Scientist: The target is a pyridoxamine 5'-phosphate oxidase family protein from Haloferacales: MTFELSDFPYTYTIGMTDRERDEKLSAESVGVLGLAAENTAYCVPVGYHYGDDRLIIRLLFGPQSKKRGYLDKTETAMFVVYGHEGPRDSWSIIVRGSLTRIPDSTFSIAECRSMFGPVRLFGENVDEATVELYELQPTSIVGRRT

The starting antibody Fv, numbered sequentially along each chain, is: VH: EVQLVQSGAEVKKPGASVKVSCKASGYIIEDFAIYWVRQAPGQGLEWIGEIDEESDQINFNEKFKSRATLTVDTSTSTAYLELSSLRSEDTAVYYCARNYRMRYWGQGTLVTVSS VL: DIQMTQSPSSLSASVGDRVTITCKASQNVDDDVAWFQQKPGKAPKGLIYSAYKRRSGVPSRFSGSGSGTDFTLTISSLQPEDFATYYCQQRESSLLTFGQGTKVEIK

Backbone model:
């Protein structure tokens, strides 16, 4: 059996403008961060903030976080934000680039609280977890929508 | 690091055309719109137009629409502004900038139009 | 098209002074206004976006305010490196427009 494209319902997408992409990034607060080490991918949902053409990602680290090992070895990270509100109402933004740690003194606690939603925990002890901020410097960004 | 590097100064006669280049590095050029702005000597900033490869949009300040052409060559990561039917009042420094927020600017290209 | 009118066209001030530059839009632009600084021979540098949001790396002495049609850039304590020309820009429509500029000179 060979599938033909015309055997399936389909809808074309178009490229977002810079403004449309900025609006979607600014309106959302969670995306998927992709990291890689030794030809192995690691993906995790993360809170983020977008403003002033900067993409700032909040990472949670427990005492023995796998995430840190992947983060240290990743040269090019991937970040995905998407929406699906119906069969003909969807969009995606895919960012690739490098991660740079933001020094802890860069933002006040009040600023950080205004930038991000609640921290998502899998079961970590709140007292043993640490939060670090990273900027994703894009080398590629592609936005598409229906 | 994101950089926009423009071609060198040009001297043109009235009625000629000029083509200014803007080479992007540190990102994929078609992923962001390129804006063109000029500044005549002693004058303010004037928006010329924008080209966005991703969305297939090209927009112009009406003043320039009949004489300006914006293109992007993705194989060389270079944007171009071509301005035809030059007049002395087109003497200016021409800038490219990345996207509508204009965080990154080229260094400027002086175009002098004199008879 | 939307016209952006700055005032004053130039001003002189001393180090430490509070400097205020205004920009008036010919129609409502919400808060889609940016402010730029330009020094002689250099490309413009963004200071403020969305009328009041300071860009990263911009000193806290720079602030913006306003919405609708009337906008203000304030330098709370003028420094020697602030000698420059300042431009407002509207981004509300599909066409960008700049104000005519305000030259700030140090006495």
């Amino acid at each position: 059996m060979t599938f033909e494209l015309s055997d399936f319902p389909y809808t074309y997408t178009i490229g977002m403008t810079d403004r449309e992409r900025d609006e979607k990034l600014s309106a959302e607060s969670v995306g998927v961060l992709g990291l890689a080490a030794e030809n192995t991918a690691y993906c995790v949902p993360v809170g983020y903030h977008y403003g002033d053409d900067r993409l700032i990602i909040r990472l949670l680290f427990g005492p023995q976080s796998k995430k840190r090992g992947y983060l240290d070895k990743t040269e090019t990270a991937m970040f995905v934000v998407y929406g699906h509100e119906g069969p003909r109402d969807s969009w995606s933004i895919i960012v690739r680039g490098s991660l740079t740690r933001i020094p802890d003194s860069t933002f006040s606690i009040a600023e950080c609280r205004s930038m991000f939603g609640p921290v998502r925990l899998f079961g970590e002890n709140v007292d043993e977890a640490t939060v670090e901020l990273y900027e994703l410097q894009p080398t590629s960004i592609v936005g598409r929508r229906t | 690091e994101v950089q926009l590097v423009q071609s060198g100064a040009e001297v043109k006669k009235p009625g000629a055309s000029v083509k200014v280049s803007c080479k992007a590095s540190g990102y994929i050029i078609e992923d962001f719109a390129i804006y063109w702005v000029r500044q005549a000597p002693g004058q303010g900033l004037e928006w010329i137009g924008e080209i966005d490869e991703e969305s297939d949009q090209i927009n112009f300040n009406e003043k320039f629409k009949s004489r300006a052409t914006l293109t992007v060559d993705t194989s060389t990561s270079t944007a171009y502004l071509e301005l035809s039917s030059l007049r002395s009042e087109d003497t200016a420094v021409y800038y490219c900038a990345r996207n509508y927020r204009m965080r990154y600017w080229g260094q400027g290209t002086l175009v002098t139009v004199s008879s | 098209d939307i016209q952006m009118t700055q005032s004053p066209s130039s001003l002189s001030a001393s180090v430490g002074d509070r400097v205020t530059i205004t920009c008036k839009a010919s129609q409502n632009v919400d808060d889609d206004v940016a402010w730029f600084q330009q020094k002689p021979g250099k490309a413009p540098k963004g200071l403020i976006y969305s009328a009041y949001k300071r860009r990263s790396g911009v000193p806290s002495r720079f602030s913006g305010s306003g919405s609708g049609t009337d906008f203000t850039l304030t330098i709370s304590s003028l420094q020697p490196e602030d000698f420059a020309t300042y431009y407002c820009q509207q981004r509300e429509s599909s066409l960008l427009t700049f104000g005519q500029g305000t030259k700030v000179e140090i006495k």

Colleague: Every structure and binding outcome here is a computed prediction, not a measurement.

Scientist: Is predicted binding preserved, improved, or reduced following heavy-chain Arg101 to Lys in CDR-H3?

Colleague: Improved, so this design becomes the reference. Arginine forms a salt bridge with target Asp22 and rests against Asp53. Lysine pairs with both acids and hydrogen-bonds to target Tyr50, suggesting that its compact charged tip fits this acidic patch better. Hydrogen bonds to target Thr139 and Ser140 are lost elsewhere.

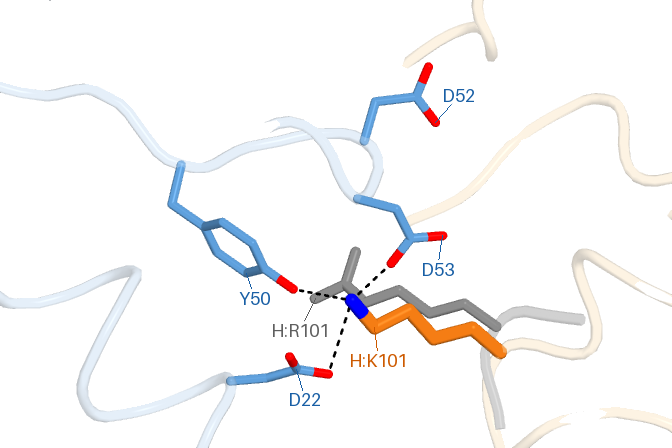
Heavy-chain Arg101 to Lys, with the old side chain gray, the new one orange, and target Asp22, Tyr50, Asp52 and Asp53 blue. These views use one predicted model apiece and draw its polar contacts as dashes; the discussion ignores those that don't recur across predictions.

Scientist: With heavy-chain Phe32 to Tyr in CDR-H1, heavy-chain Tyr100 to Trp in CDR-H3 and light-chain Arg91 to His in CDR-L3, does the binder become less sticky?

Colleague: Yes, it is predicted to be far less sticky. In the reference, Phe32 touches target Ile141, Tyr100 lies against target Asp18, Arg19 and Asp22, and the Arg91 backbone hydrogen-bonds to target Arg19. The variant cannot be placed reliably, so no single edit can be blamed.

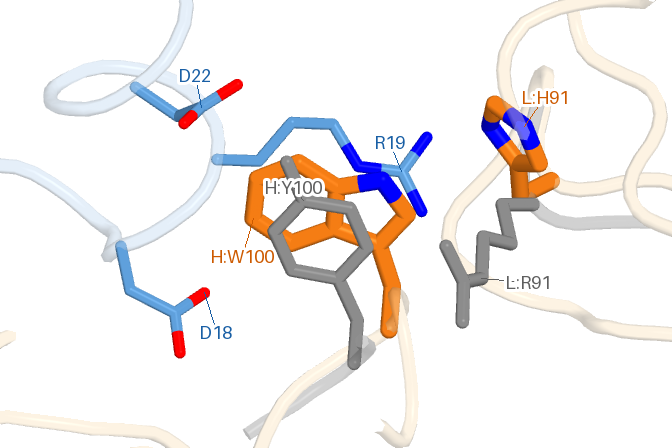
Heavy-chain Tyr100 to Trp and light-chain Arg91 to His, with target Asp18, Arg19 and Asp22.

Scientist: Is binding enhanced by heavy-chain Asp31 to Asn and Ala33 to Ser in CDR-H1, plus Lys101 to Arg?

Colleague: No, predicted binding is diminished. Ser33 adds a hydrogen bond to target Asp18, but Asn31 loses contact with target Ser140, and Arg101 lacks the bond to target Tyr50. Salt bridges also disappear elsewhere. Undoing the lysine edit plausibly contributes.

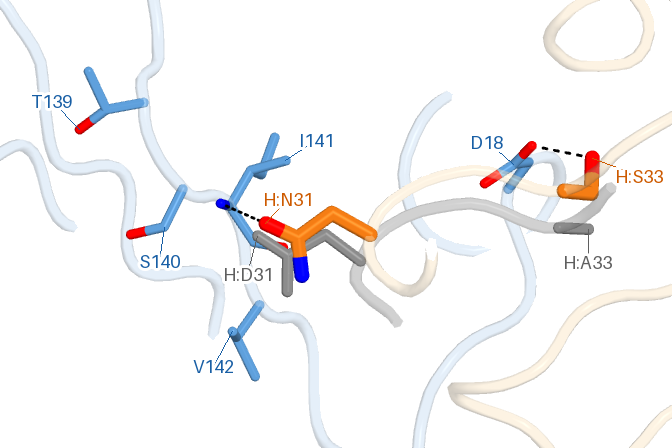
Heavy-chain Asp31 to Asn and Ala33 to Ser, with target Asp18, Ser140 and Ile141.

Scientist: Would you classify heavy-chain Asp31 to Asn with Asp52 to Glu in CDR-H2 as affinity-enhancing, affinity-reducing, or neutral?

Colleague: Neutral in the prediction, so the reference stands. Asn31 keeps the aspartate's contacts. The longer Glu52 reaches target Thr17 and the Asp18 backbone, yet still puts negative charge near that acid. Lost salt bridges to target Arg144 and Asp53 may offset the gains.

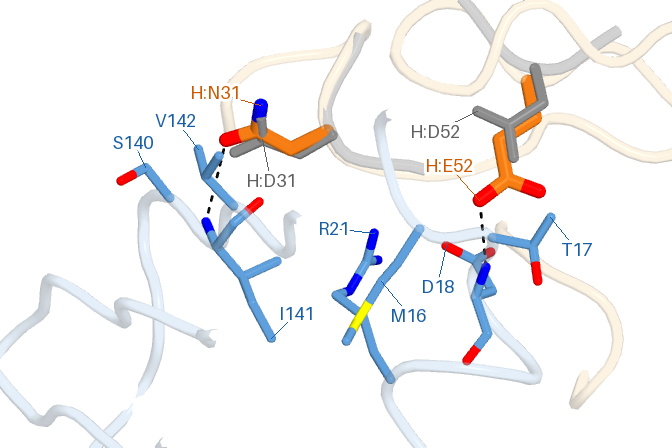
Heavy-chain Asp31 to Asn and Asp52 to Glu, with target Thr17, Asp18, Arg21 and Ile141.

Scientist: After heavy-chain Tyr100 to Trp alone, how well does this binder bind?

Colleague: Far less well, the prediction suggests. Tyrosine lies along the target helix and hydrogen-bonds to its Asp22, whereas tryptophan yields no dependable arrangement. In this reference, the larger ring or missing hydroxyl may be hard to accommodate.

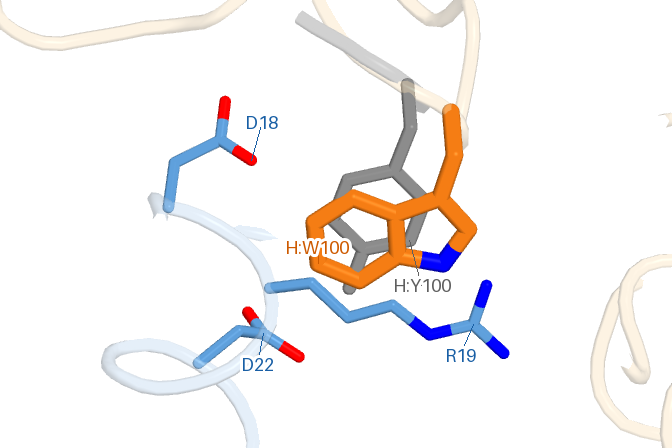
Heavy-chain Tyr100 to Trp, with target Asp18, Arg19 and Asp22.

Scientist: Does heavy-chain Phe32 to Leu preserve, improve, or reduce binding?

Colleague: It sharply reduces predicted binding. Phenylalanine sits against target Ile141, and with leucine the modelled complex is too uncertain to read. Hydrophobicity alone seems insufficient; the flat ring may support that contact or the loop's shape.

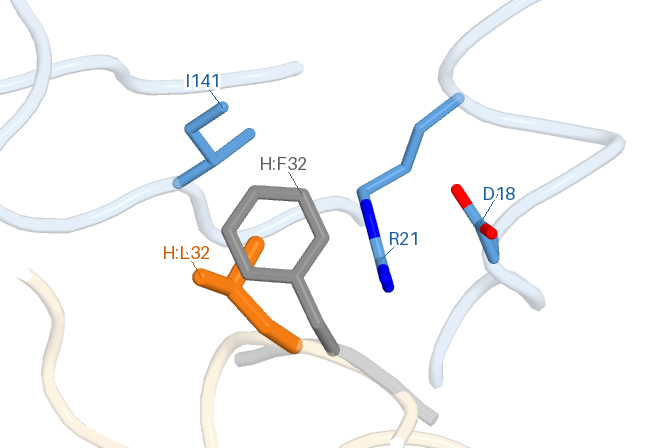
Heavy-chain Phe32 to Leu, with target Asp18, Arg21 and Ile141.

Scientist: Does heavy-chain Tyr100 to Trp with light-chain Asp30 to Gly in CDR-L1 make the binder less sticky?

Colleague: Yes, it is expected to be much less sticky. Asp30 has no consistent target contact, and no trustworthy placement emerges for the variant. Tryptophan alone already causes a large drop, which glycine does not rescue. The reference still carries only the Lys101 edit.

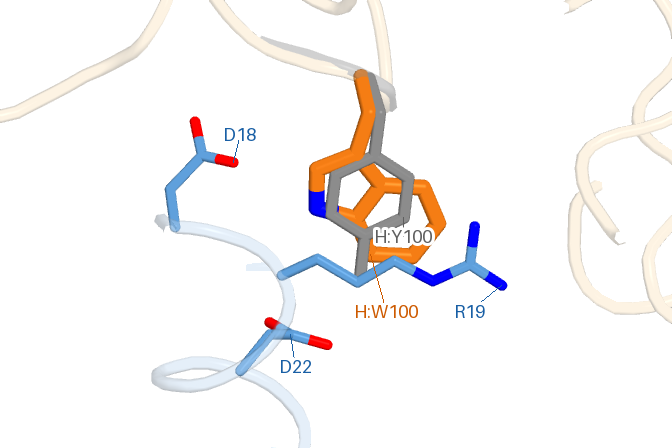
Heavy-chain Tyr100 to Trp, beside target Asp18, Arg19 and Asp22.

Scientist: Is binding enhanced by heavy-chain Asp31 to Asn, Phe32 to Tyr and, in CDR-H2, Glu54 to Gln?

Colleague: Yes, predicted binding is enhanced, and all three enter the reference. Asn31 and Tyr32 retain their predecessors' contacts. Position 54 trades a salt bridge with target Arg144 for hydrogen bonds to target Arg21 and the backbones of Ile141 and Gly143. Unlike a carboxylate, an amide both donates and accepts hydrogen bonds, which may suit this strand, though no edit is isolated.

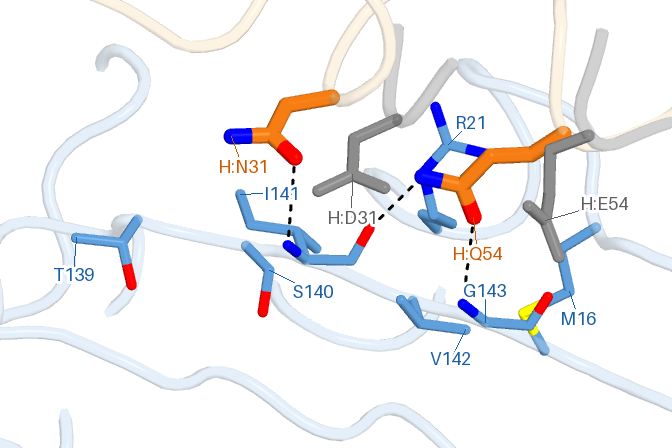
Heavy-chain Asp31 to Asn and Glu54 to Gln, with target Arg21, Ser140, Ile141 and Gly143.

Scientist: How would you classify the effect on affinity of heavy-chain Asn31 to Gln, Ser55 to Arg in CDR-H2 and Arg98 to Leu in CDR-H3?

Colleague: Strongly affinity-reducing, as modelled. Arg55 extends serine's contact with target Thr17 to Gly15 and Met16. However, Gln31 loses the hydrogen bond to the target Ile141 backbone, and Leu98 gives up a salt bridge with target Asp53. An overlong amide, the missing charge or the bulk at 55 could each matter.

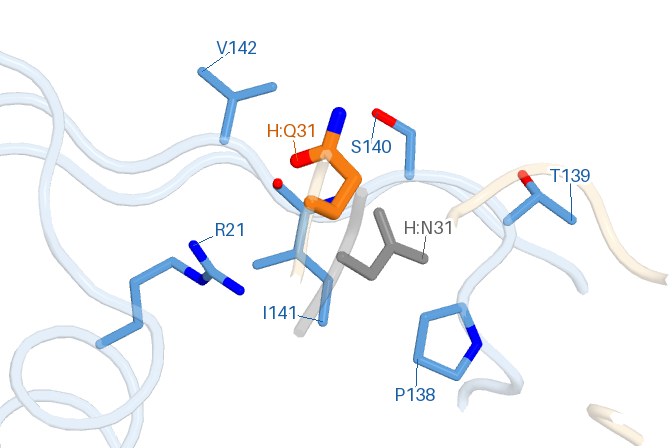
Heavy-chain Asn31 to Gln, with target Arg21, Ser140 and Ile141.

Scientist: After heavy-chain Ile28 to Asn in CDR-H1 and Tyr100 to Trp, how well does it bind?

Colleague: Better than before, by prediction, making this the reference. Isoleucine leans on target Thr139, while asparagine hydrogen-bonds to its backbone. Trp100 covers target Arg19 and Asp22 without tyrosine's hydrogen bonds, and heavy-chain Tyr32 now touches target Asp18 and Asp53. Tryptophan's effect apparently depends on its surroundings: Asn28 or the edits at 31, 32 and 54 may let it fit.

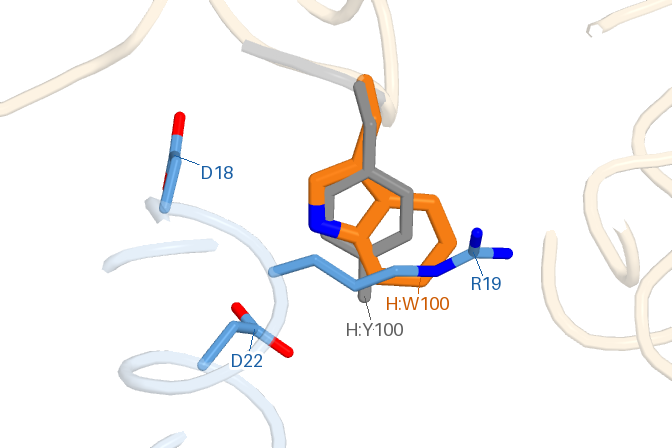
Heavy-chain Tyr100 to Trp, near target Asp18, Arg19 and Asp22.

Scientist: Is binding preserved, improved, or reduced following heavy-chain Ser55 to Val and Lys101 to Ile?

Colleague: Preserved in the prediction, and neither edit is kept. Val55 touches target Gly15 as well as Thr17. Ile101 replaces salt bridges to target Asp22 and Asp53 with packing against target Asp52 and Asp53. New packing and hydrogen bonds elsewhere may compensate for the lost charge.

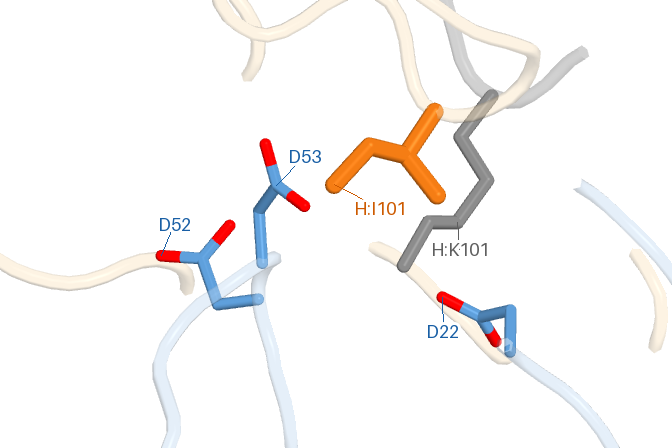
Heavy-chain Lys101 to Ile, with target Asp22, Asp52 and Asp53.

Scientist: With heavy-chain Ala33 to Lys and Trp100 to Gln, does the binder become less sticky?

Colleague: Yes, far less in the prediction. Ala33 sits against target Asp18 and bonds to it through the backbone, while Trp100 covers target Arg19 and Asp22. The variant's contacts cannot be assigned reliably, so crowding at 33 and losing the ring at 100 are only possible causes.

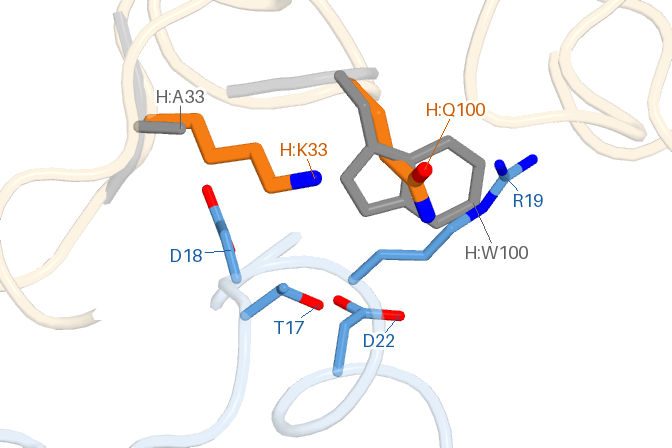
Heavy-chain Trp100 to Gln and Ala33 to Lys, overlaid on the reference pose, with target Thr17, Asp18, Arg19 and Asp22.

Scientist: Is binding enhanced by light-chain Leu95 to Thr in CDR-L3?

Colleague: No, predicted binding is essentially unaltered, and leucine stays. Neither residue consistently touches the target, which probably explains the tolerance, although other light-chain contacts around target Arg19 shift.

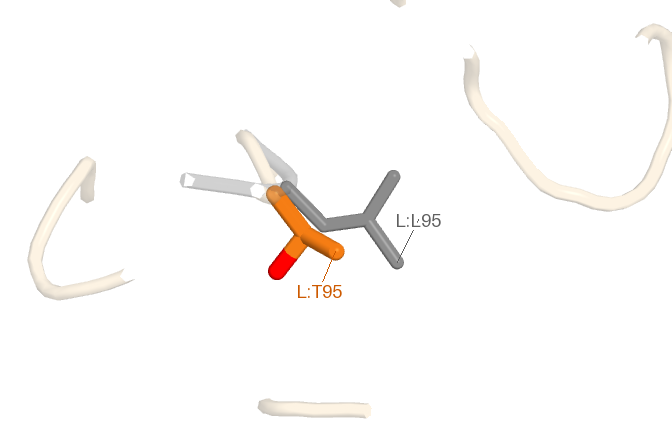
Light-chain Leu95 to Thr, with no target residue near enough to draw.

Scientist: Is heavy-chain Ala33 to Asn affinity-enhancing, affinity-reducing, or neutral?

Colleague: Affinity-reducing, as computed. Asparagine still touches target Asp18 but loses alanine's backbone hydrogen bond to it. Heavy-chain Trp100 picks up contacts with that acid, while contacts to target Thr17 and Arg19 drop away elsewhere. The larger side chain may disturb a close fit.

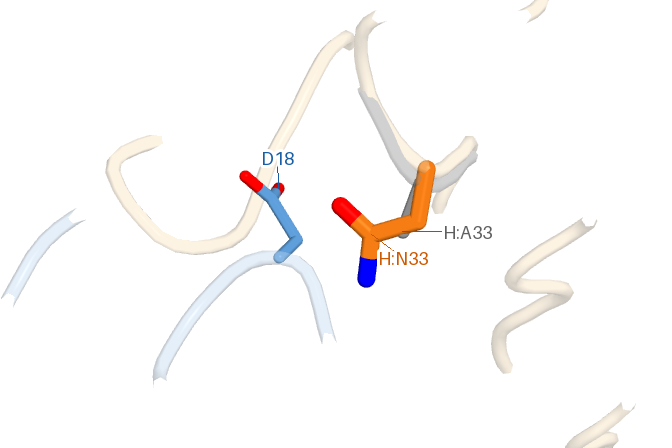
Heavy-chain Ala33 to Asn, with target Asp18.

Scientist: After heavy-chain Ser55 to Thr and light-chain Arg91 to His, how well does it bind?

Colleague: It is expected to bind better, and both edits join the reference. Serine touches only target Thr17; threonine, with its extra methyl group, also reaches Gly15 and Met16. His91 keeps the backbone hydrogen bond to target Arg19 and probably brings less positive charge near it. Either edit could account for the gain.

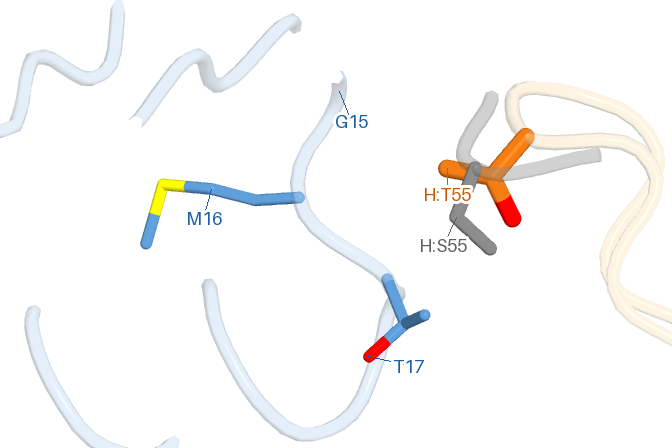
Heavy-chain Ser55 to Thr, with target Gly15, Met16 and Thr17.

Scientist: Which design is best overall?

Colleague: That one, predicted to bind far better than the start, with moderate confidence in its interface. It carries heavy-chain Asn28, Asn31, Tyr32, Gln54, Thr55, Trp100 and Lys101, plus light-chain His91: VH: EVQLVQSGAEVKKPGASVKVSCKASGYNIENYAIYWVRQAPGQGLEWIGEIDEQTDQINFNEKFKSRATLTVDTSTSTAYLELSSLRSEDTAVYYCARNWKMRYWGQGTLVTVSS VL: DIQMTQSPSSLSASVGDRVTITCKASQNVDDDVAWFQQKPGKAPKGLIYSAYKRRSGVPSRFSGSGSGTDFTLTISSLQPEDFATYYCQQHESSLLTFGQGTKVEIK

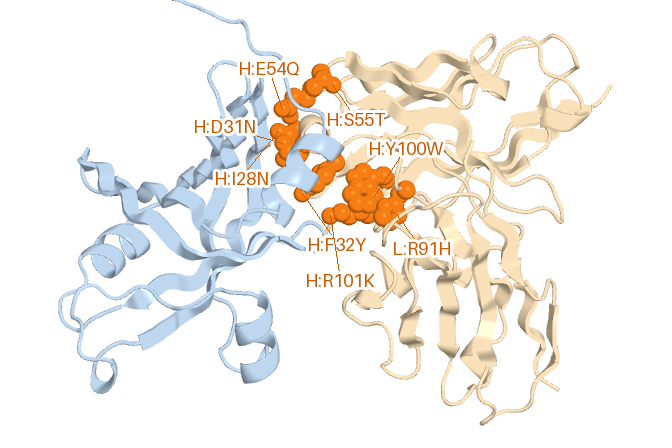
The final complex, with the target pale blue, the binder pale orange and side chains that differ from the start as orange spheres.

Scientist: What does this target want from a binder?

Colleague: The predictions favor positive side chains facing target Asp22, Asp52 and Asp53, supplied by heavy-chain Arg98, Lys101 and Arg103 and light-chain Arg55. At 101, lysine beats arginine, though isoleucine is tolerated alongside heavy-chain Val55.

Along the target strand around Thr139 and Ile141, they favor amides that bond to its backbone: heavy-chain Asn28, Asn31 and Gln54. Around the target helix and preceding loop, they favor aromatic rings at heavy-chain 32 and 100, a small alanine at 33 and threonine at 55, with light-chain His91 beside target Arg19. Most of these preferences rest on combined edits.

They argue against enlarging heavy-chain Ala33, putting leucine at 32, or combining Gln31, Arg55 and Leu98. Heavy-chain Trp100 is favored only alongside the CDR-H1 and CDR-H2 edits; without them, tyrosine is the safer choice.